Scientist: The site on this HEAT repeat domain-containing protein from Ruminococcus mixes oily and aromatic side chains with acidic ones. How does a 63-residue minibinder cover the greasy parts while accommodating the charges?

The target is: MKIEQIFREFERALENEYYMELAKKEVMTVPLLIEVFLDDDYANSLWAEQLLECISGENPKLLYPFFEYIAKGLDSKNSYLAWNTWKILVRLLPVDSDNKFELVKEKFYDALLSHNLPEFSIACDCAVPVFYSKPNEQERILNIMKKSSEKKFYLGNDELKNSGKMAEEKVQIFLERIINDKTKAENNALLI

The starting binder is: MDREIKVAVKLLKQFLKKSKDKGPITPATLFIIRELAEFAVEKDLEDYSLDEIAEEYIKWKNS

This is the structural model for those sequences.
């Protein structure tokens, strides 16, 4: 009896992997996948987010027509959904020929200026692809990042001196990445 | 393509609502919903509910 349940779960896992691979190729399933992601049922949204993240890396052009639809996740009261949405959207920026980033740009800066440490941390991670895909934003990002290394952050009711060190580390990682990429940075405002 | 996508999203939302207490759906669900949506557009059943479209689909399969 318990063994039969394990075998059925194993069989279901194999079937799920088959359909997960197929969904990466099917344009018709993309809006359905986004709907499962936005529905925010954790058990469903987990595999939906994993597929969207895979597609955003392997074939961003498949998702790009649905940029605005995916971006609805930024308005979620569930912080994990909003953060996962950022991870997907920034991987679409290399193919952002219509400059759809403008629709979410101020939300990105709101996150980068946030007094919430996890939100700031995700925004710092996203700042790398934004920096390289949007040259006109480079100076604004650099100015915010330089100022952010000195900010104090709150996690709940606590003023977080240790969070300041964690935030400083995120800022340092970003700045070192940009500086070490001298070939790309030489043609940008970073060296001016 | 746009009609089929519209119907498929509608049917999926109805299915997610109905399945809320029945455990997680699987990726296979997306392909089942897509097939029902394609059937609904083919048979001009776009305004029908999920239950109505599924009922007509079963009738059609058995005919």
């Amino acid at each position: 009896m318990k063994i039969e349940q394990i075998f059925r779960e194993f069989e279901r896992a194999l079937e799920n992997e088959y359909y997960m691979e197929l969904a990466k190729k099917e344009v018709m399933t993309v809006p359905l996948l986004i709907e499962v992601f936005l529905d925010d049922d954790y058990a469903n949204s987990l595999w939906a987010e994993q597929l969207l993240e895979c597609i955003s890396g392997e074939n961003p052009k498949l998702l790009y027509p649905f940029f605005e639809y995916i971006a609805k996740g930024l308005d979620s009261k569930n912080s994990y959904l909003a953060w996962n949405t950022w991870k997907i959207l920034v991987r679409l920026l290399p193919v952002d020929s219509d400059n759809k980033f403008e629709l979410v740009k101020e939300k990105f800066y709101d996150a980068l200026l946030s007094h919430n440490l996890p939100e700031f941390s995700i925004a710092c991670d996203c700042a790398v692809p934004v920096f390289y895909s949007k040259p006109n934003e480079q100076e604004r990002i650099l100015n915010i990042m330089k100022k952010s290394s000195e900010k104090k952050f709150y996690l709940g009711n606590d003023e977080l001196k240790n969070s300041g060190k964690m935030a400083e580390e995120k800022v340092q990682i970003f700045l070192e990445r940009i500086i070490n990429d001298k070939t790309k940075a030489e043609n940008n405002a970073l060296l001016i | 393509m746009d009609r089929e996508i519209k119907v498929a999203v509608k049917l999926l939302k109805q299915f997610l609502k109905k399945s809320k207490d029945k455990g997680p759906i699987t990726p296979a669900t997306l392909f089942i919903i897509r097939e029902l949506a394609e059937f609904a557009v083919e048979k001009d059943l776009e305004d029908y509910s999920l239950d109505e479209i599924a009922e007509e689909y079963i009738k059609w399969k058995n005919s």

Colleague: Its first helix lies along the target's M28, P31, L32 and E35. The following loop hydrogen-bonds through its backbone to target N44 and W47, and the second helix meets Y19, M20 and L33. All structures and binding changes here are computed predictions, with nothing measured at the bench.

Scientist: Each step swaps binder residues in the current lead, the best design so far. Is binding better after M1W/E4W/K13R, or not?

Colleague: Not. It's predicted to be worse. The tryptophans reach the target's P31, F66 and M28, and R13 adds a salt bridge to target E35, while binder I5 loses M28. Those mostly added contacts don't explain the decline.

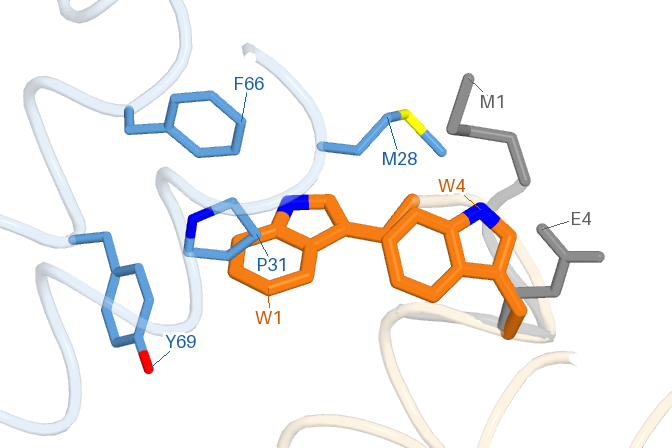
M1W and E4W near target M28, P31 and F66, with the old binder laid onto the new pose, old side chains gray, new ones orange and target residues blue. Here and below, any dashes link polar atoms that lie close in one sampled model; only those that persist from model to model count as bonds in the text.

Scientist: Claim: A8T/A28F/R34F makes a better binder. Agree or disagree?

Colleague: Disagree; the prediction is far worse, with no reliable placement. The alanines sat against target L32 and Y19, where larger groups may not fit, and phenylalanine cannot keep R34's salt bridge to target E26.

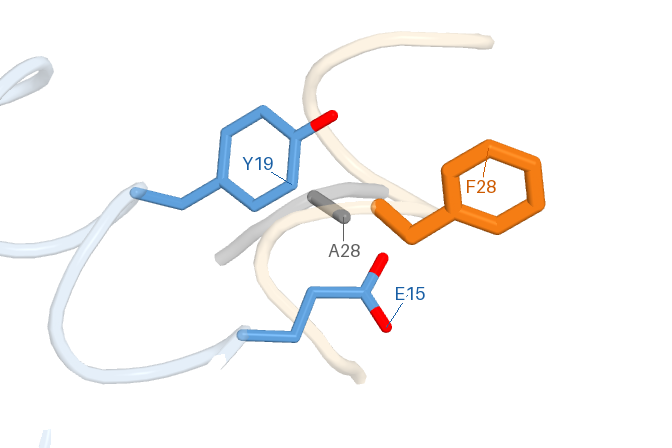
A28F near target E15 and Y19, laid onto the earlier design's pose.

Scientist: Does I5L/V9E/I33W retain, exceed or fall short of the lead's binding?

Colleague: It falls far short in the prediction, and its position is uncertain. Binder I5 rested on target M28 and P31, while V9 and I33 grazed L32. The new glutamate may be repelled by target E35, though the swaps aren't tested separately.

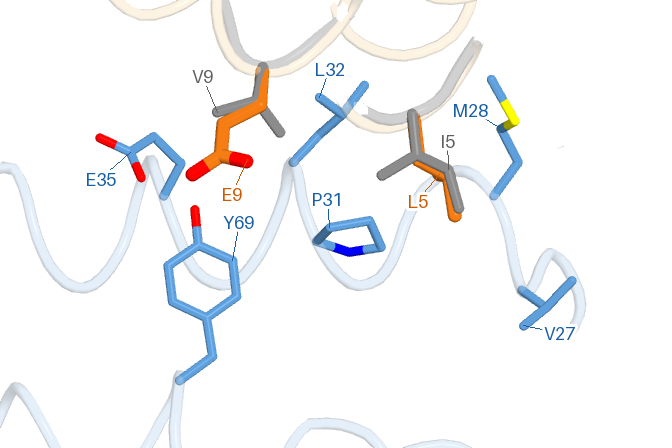
I5L and V9E near target M28, P31, L32 and E35, laid onto the earlier design's pose.

Scientist: True or false: A8G/L12I/P27N makes a weaker binder.

Colleague: True, it's predicted to be much weaker, with no dependable pose. Binder A8 and L12 covered target L32, and P27 nestled among Y19, M20 and W47. A polar asparagine plausibly suits that oily pocket poorly.

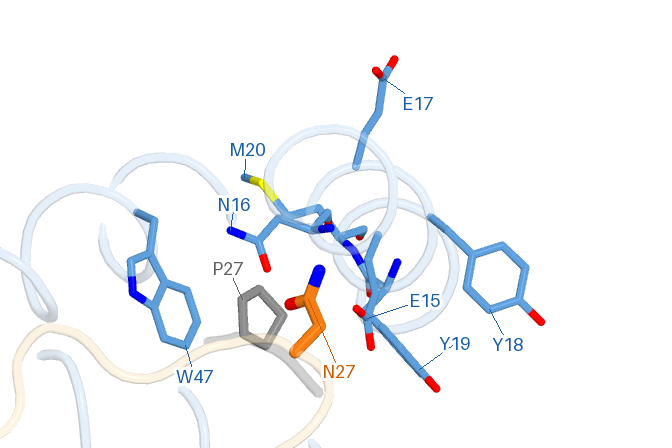
P27N near target Y19, M20 and W47, laid onto the earlier design's pose.

Scientist: Is F15Q harmful or helpful to the complex?

Colleague: Helpful, by prediction, so it becomes the current lead. Neither side chain at this first-helix position touches the target steadily, but binder S19 gains a hydrogen bond to target N44. The benefit may be indirect, through how the helix settles.

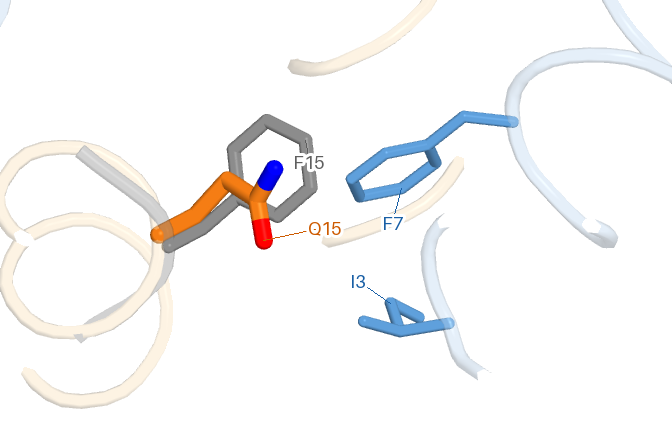
F15Q near target I3 and F7, with the old binder laid onto the new pose.

Scientist: How would P24V/P27V/E35L change engagement with the target?

Colleague: It weakens predicted engagement. Binder residue 24 moves from target A43 to F7, V27 keeps proline's partners, and L35 only brushes target F10. Binder I25 loses its backbone hydrogen bond to target N44, so removing the prolines may unsettle the loop.

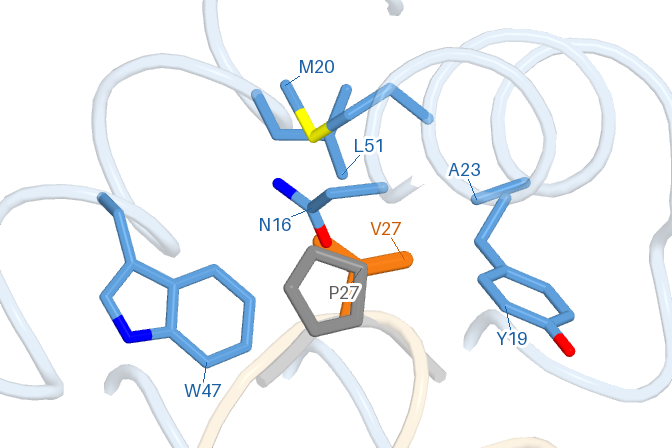
P27V near target Y19, M20 and W47.

Scientist: Is binding better after I25V/T29M/I58L?

Colleague: Better, yes, in the prediction, and all three carry forward. In the loop, V25 gives up isoleucine's packing but keeps the backbone bonds to target N44 and W47. Binder positions 29 and 58 had no stable contact; now M29 meets target F7, and L58 meets K2 and I6. Extending the nonpolar interface onto the target's first helix probably helps.

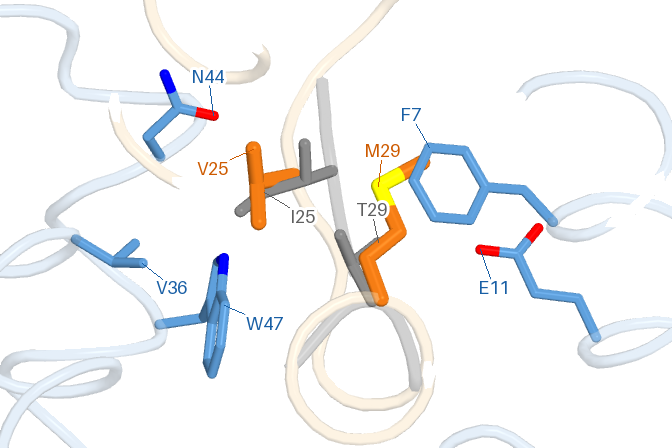
I25V and T29M near target F7, N44 and W47.

Scientist: Suppose I claim V9I/P27L/R34K improves on the current lead. Do you agree?

Colleague: I disagree; predicted binding is far worse. Binder I9 keeps target E35 but loses L32. L27 reaches further into the pocket, adding target A23 and L51, while K34 touches E26 without arginine's salt bridge. Binder L16 and S19 also let go of target N44, suggesting that the fit shifts.

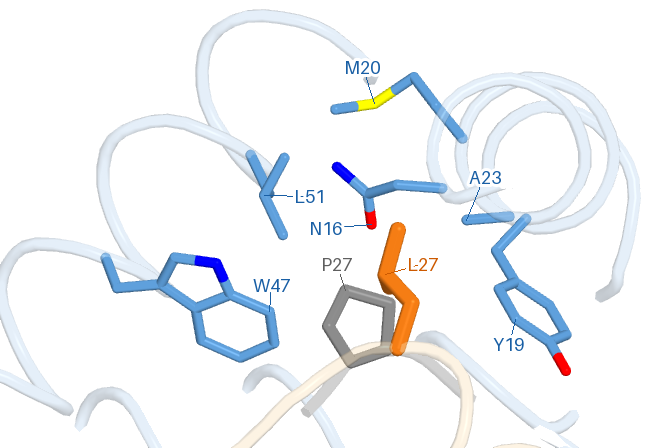
P27L near target Y19, M20, A23, W47 and L51.

Scientist: Does V9I alone retain, exceed or fall short of the lead's binding?

Colleague: It retains it, as modelled, and the lead stays. Again isoleucine keeps target E35 and loses L32. The previous drop therefore seems to require one or both of the other swaps.

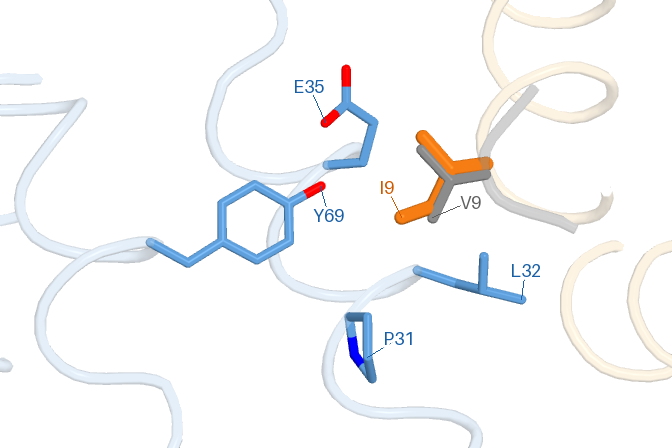
V9I near target P31, L32 and E35.

Scientist: True or false: L16A/L30W/D51S weakens binding.

Colleague: True, sharply so in the prediction, which finds no convincing arrangement. Alanine shortens a side chain that reached target D39 and N44, and tryptophan may crowd the space L30 filled against L32, L33 and W47. Any relief from removing binder D51's charge near target E4 isn't enough.

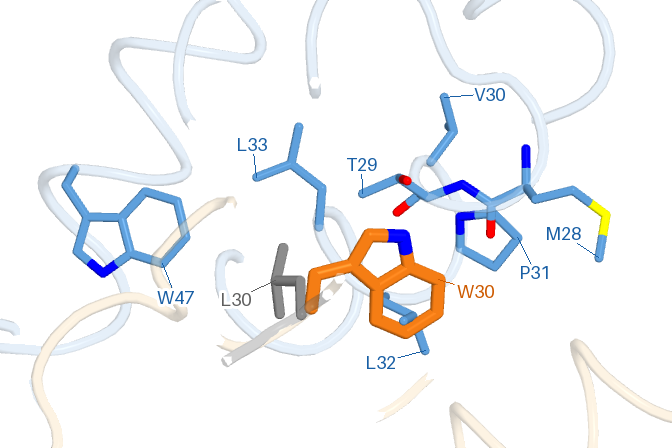
L30W near target L32, L33 and W47, laid onto the earlier design's pose.

Scientist: Does L12V/K18R/I32A harm or help?

Colleague: It's predicted to help, giving a new lead. Binder V12 keeps target L32 and trades V36 for E35. R18 forms a salt bridge with target E4, which lysine only skimmed. In the second helix, A32 loses target I6 but keeps F7 and F10. A smaller side chain may let the helices sit closer, though the credit is shared.

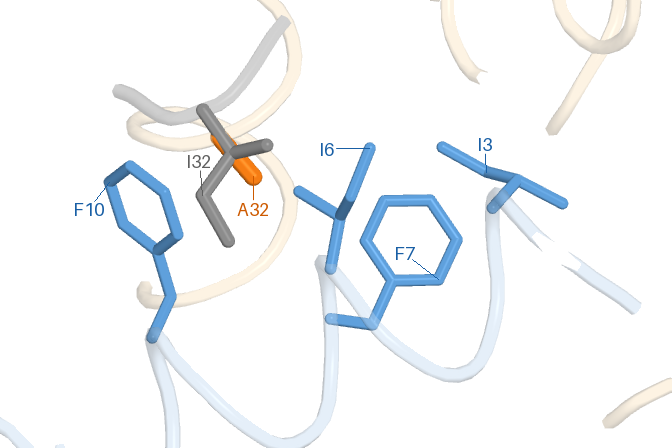
I32A near target I6, F7 and F10.

Scientist: What would I5F/A32L/K61Y do to engagement?

Colleague: Weaken it greatly, the prediction says. Binder F5 keeps target M28 and P31, and residue 32 regains I6, but binder A28 loses target F10 and N16, perhaps pushed away by the added bulk. Y61 also forfeits lysine's salt bridge to target E9.

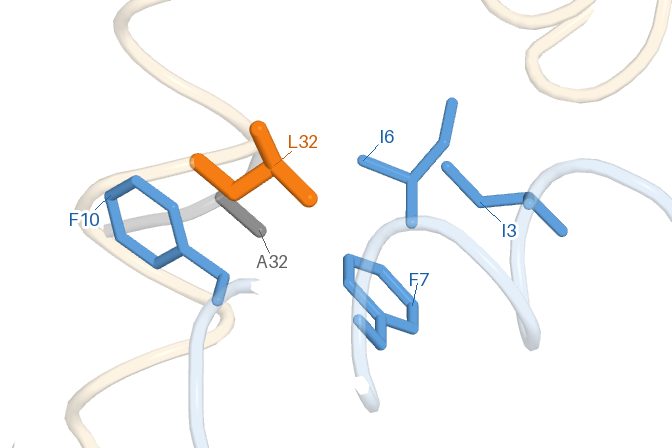
A32L near target I6, F7 and F10.

Scientist: Is binding better after P27L/L30V/R34K, or not?

Colleague: Better, as computed, and this becomes the current lead. Binder L27 leaves target N16 and adds Y19 and L51. V30 gives up target V36 and W47, keeps L32 and L33, and gains T29. K34 lies against target E26 and M28 without the salt bridge. P27L and R34K fared badly earlier, so context matters. Valine may make room for leucine, but the rest of the binder differs too.

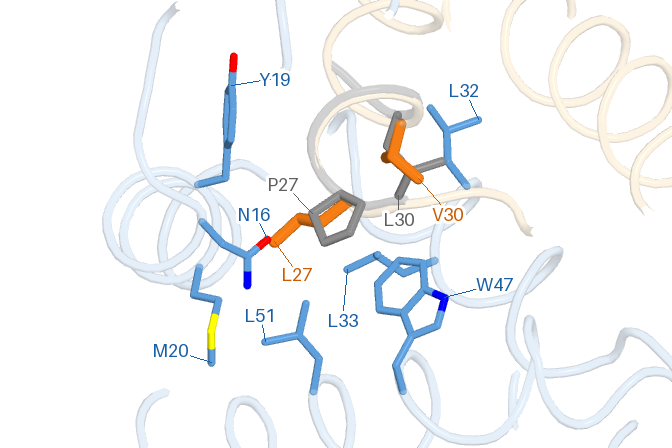
P27L and L30V near target Y19, M20, L32, L33, W47 and L51.

Scientist: Claim: K13H/T26M/E35V binds better. Agree or disagree?

Colleague: Disagree; it's modelled as far worse and cannot be placed with confidence. Binder K13 lay against target E35, T26 hovered near E11 and W47, and the binder's own E35 touched target F10. Losing a positive charge beside an acid could hurt, as could putting valine in a helix.

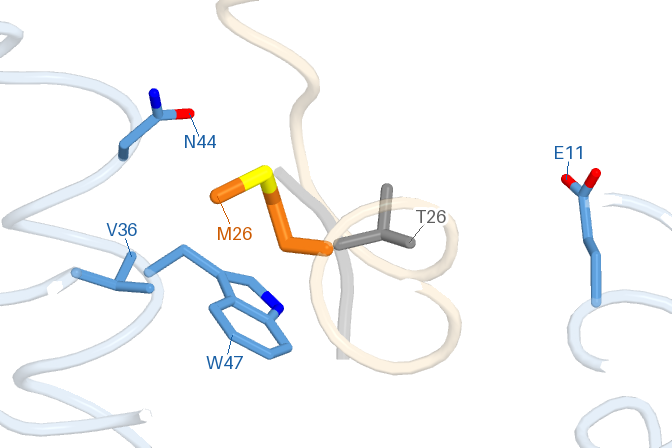
T26M near target E11, N44 and W47.

Scientist: Does P24Q/L27H/A32F retain, exceed or fall short of the lead's binding?

Colleague: It's expected to fall far short. Binder Q24 adds a hydrogen bond to the backbone of target A43, but the more polar H27 loses Y19 and L51. F32 adds target I6, while binder V30 loses target T29 and L33. As with leucine, bulk at 32 may displace the helix.

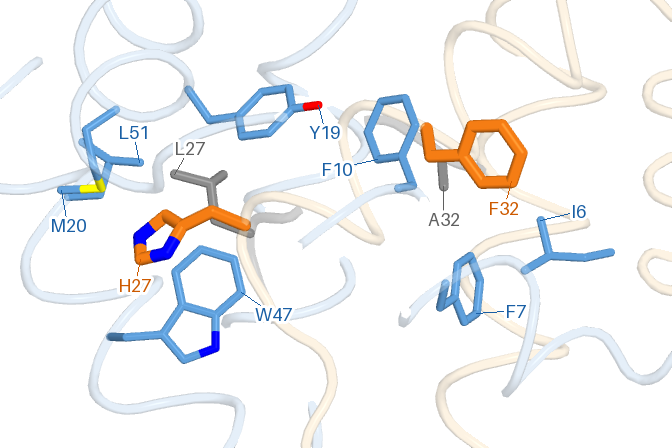
L27H and A32F near target F7, F10, Y19, M20 and W47.

Scientist: True or false: M1R/E4R/E35G makes a weaker binder.

Colleague: False; predicted binding barely shifts, and the lead stands. Binder R1 loses target M28, R4 keeps it, and G35 loses target F10. Those lost contacts appear dispensable in this combination.

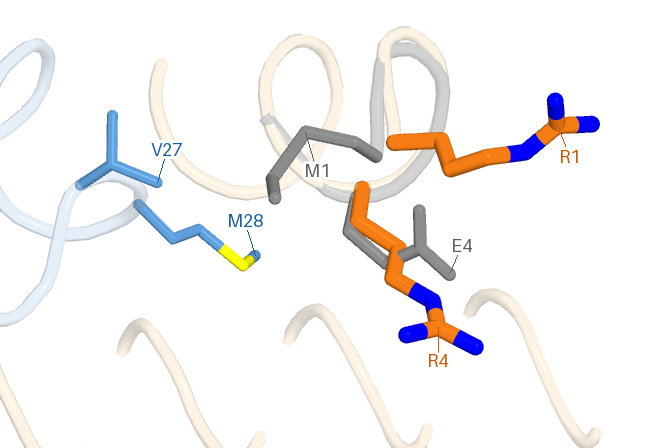
M1R and E4R near target V27 and M28.

Scientist: Is A8G/L16M/R18K harmful or helpful?

Colleague: Neither; the prediction is roughly neutral, so the lead is unchanged. Binder G8 scarcely reaches target L32, while M16 keeps leucine's contacts with E35, V36, D39 and N44. R18 by now only grazed target I3, so lysine has little to lose. Glycine's tolerance here suggests A8G alone may not explain the earlier collapse.

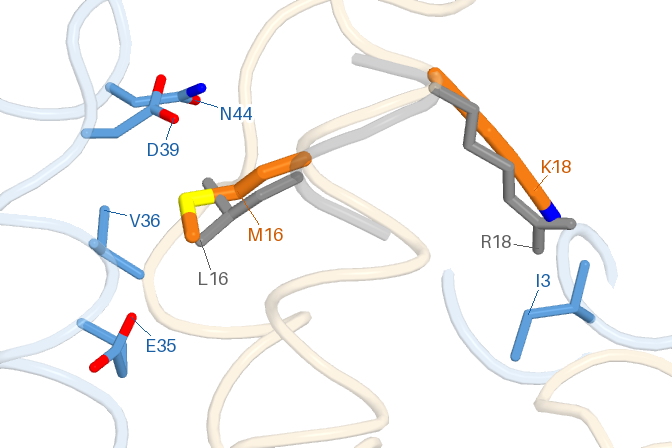
L16M and R18K near target I3, E35, V36, D39 and N44.

Scientist: How would V9A/A54Q/E55P change engagement?

Colleague: It greatly weakens predicted engagement. Binder A9 loses target P31 and barely reaches E35. Q54 adds target I6 and a hydrogen bond to the backbone of M1, while P55 loses a faint contact with K2. Proline may distort the binder's third helix, and the first helix also loosens its hold on target E35.

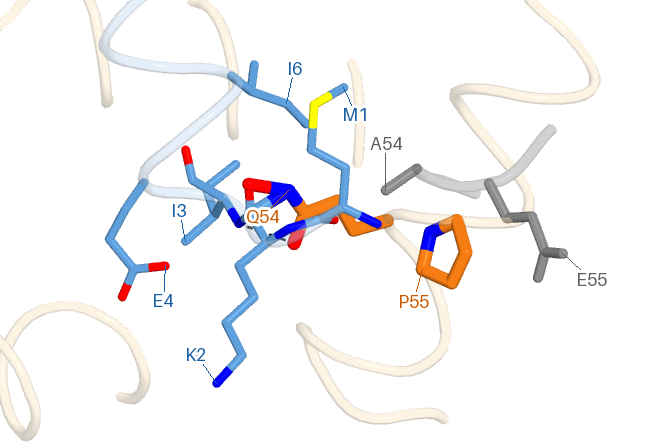
A54Q and E55P near target M1, K2, I3 and I6.

Scientist: Which design comes out best overall?

Colleague: The one combining F15Q, I25V/T29M/I58L, L12V/K18R/I32A and P27L/L30V/R34K. It is predicted to bind far better than the start, with a confidently modelled interface.

Its sequence is: MDREIKVAVKLVKQQLKRSKDKGPVTLAMVFAIKELAEFAVEKDLEDYSLDEIAEEYLKWKNS

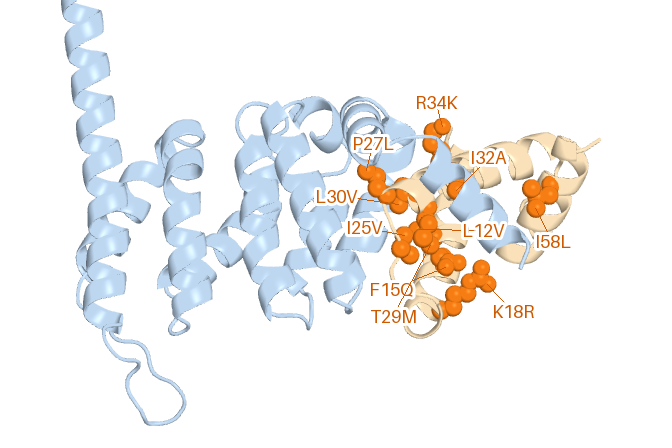
The final complex, with the target pale blue, the binder pale orange and side chains that differ from the start as orange spheres.

Scientist: So what does this target want from a binder?

Colleague: The predictions favor a broad, closely fitted nonpolar surface, though most evidence comes from grouped swaps. On the binder's first helix, that means aliphatic residues at 5, 9 and 12 along target M28, P31, L32 and E35, with leucine or methionine at 16. The loop backbone at 25 holds target N44 and W47. Leucine at 27 fills the pocket of target Y19, M20, W47 and L51 when accompanied by valine at 30, and F31 lies against target Y19, L22 and A23. Binder M29, A32 and L58 cover the target's first helix, while lysines at 13 and 61 sit by target E35 and E9.

They disfavor polar residues at binder position 27, bulky ones at 28, 30 and 32, and proline within the third helix. Extra contacts alone are a poor guide, since several variants gain them and still lose predicted binding.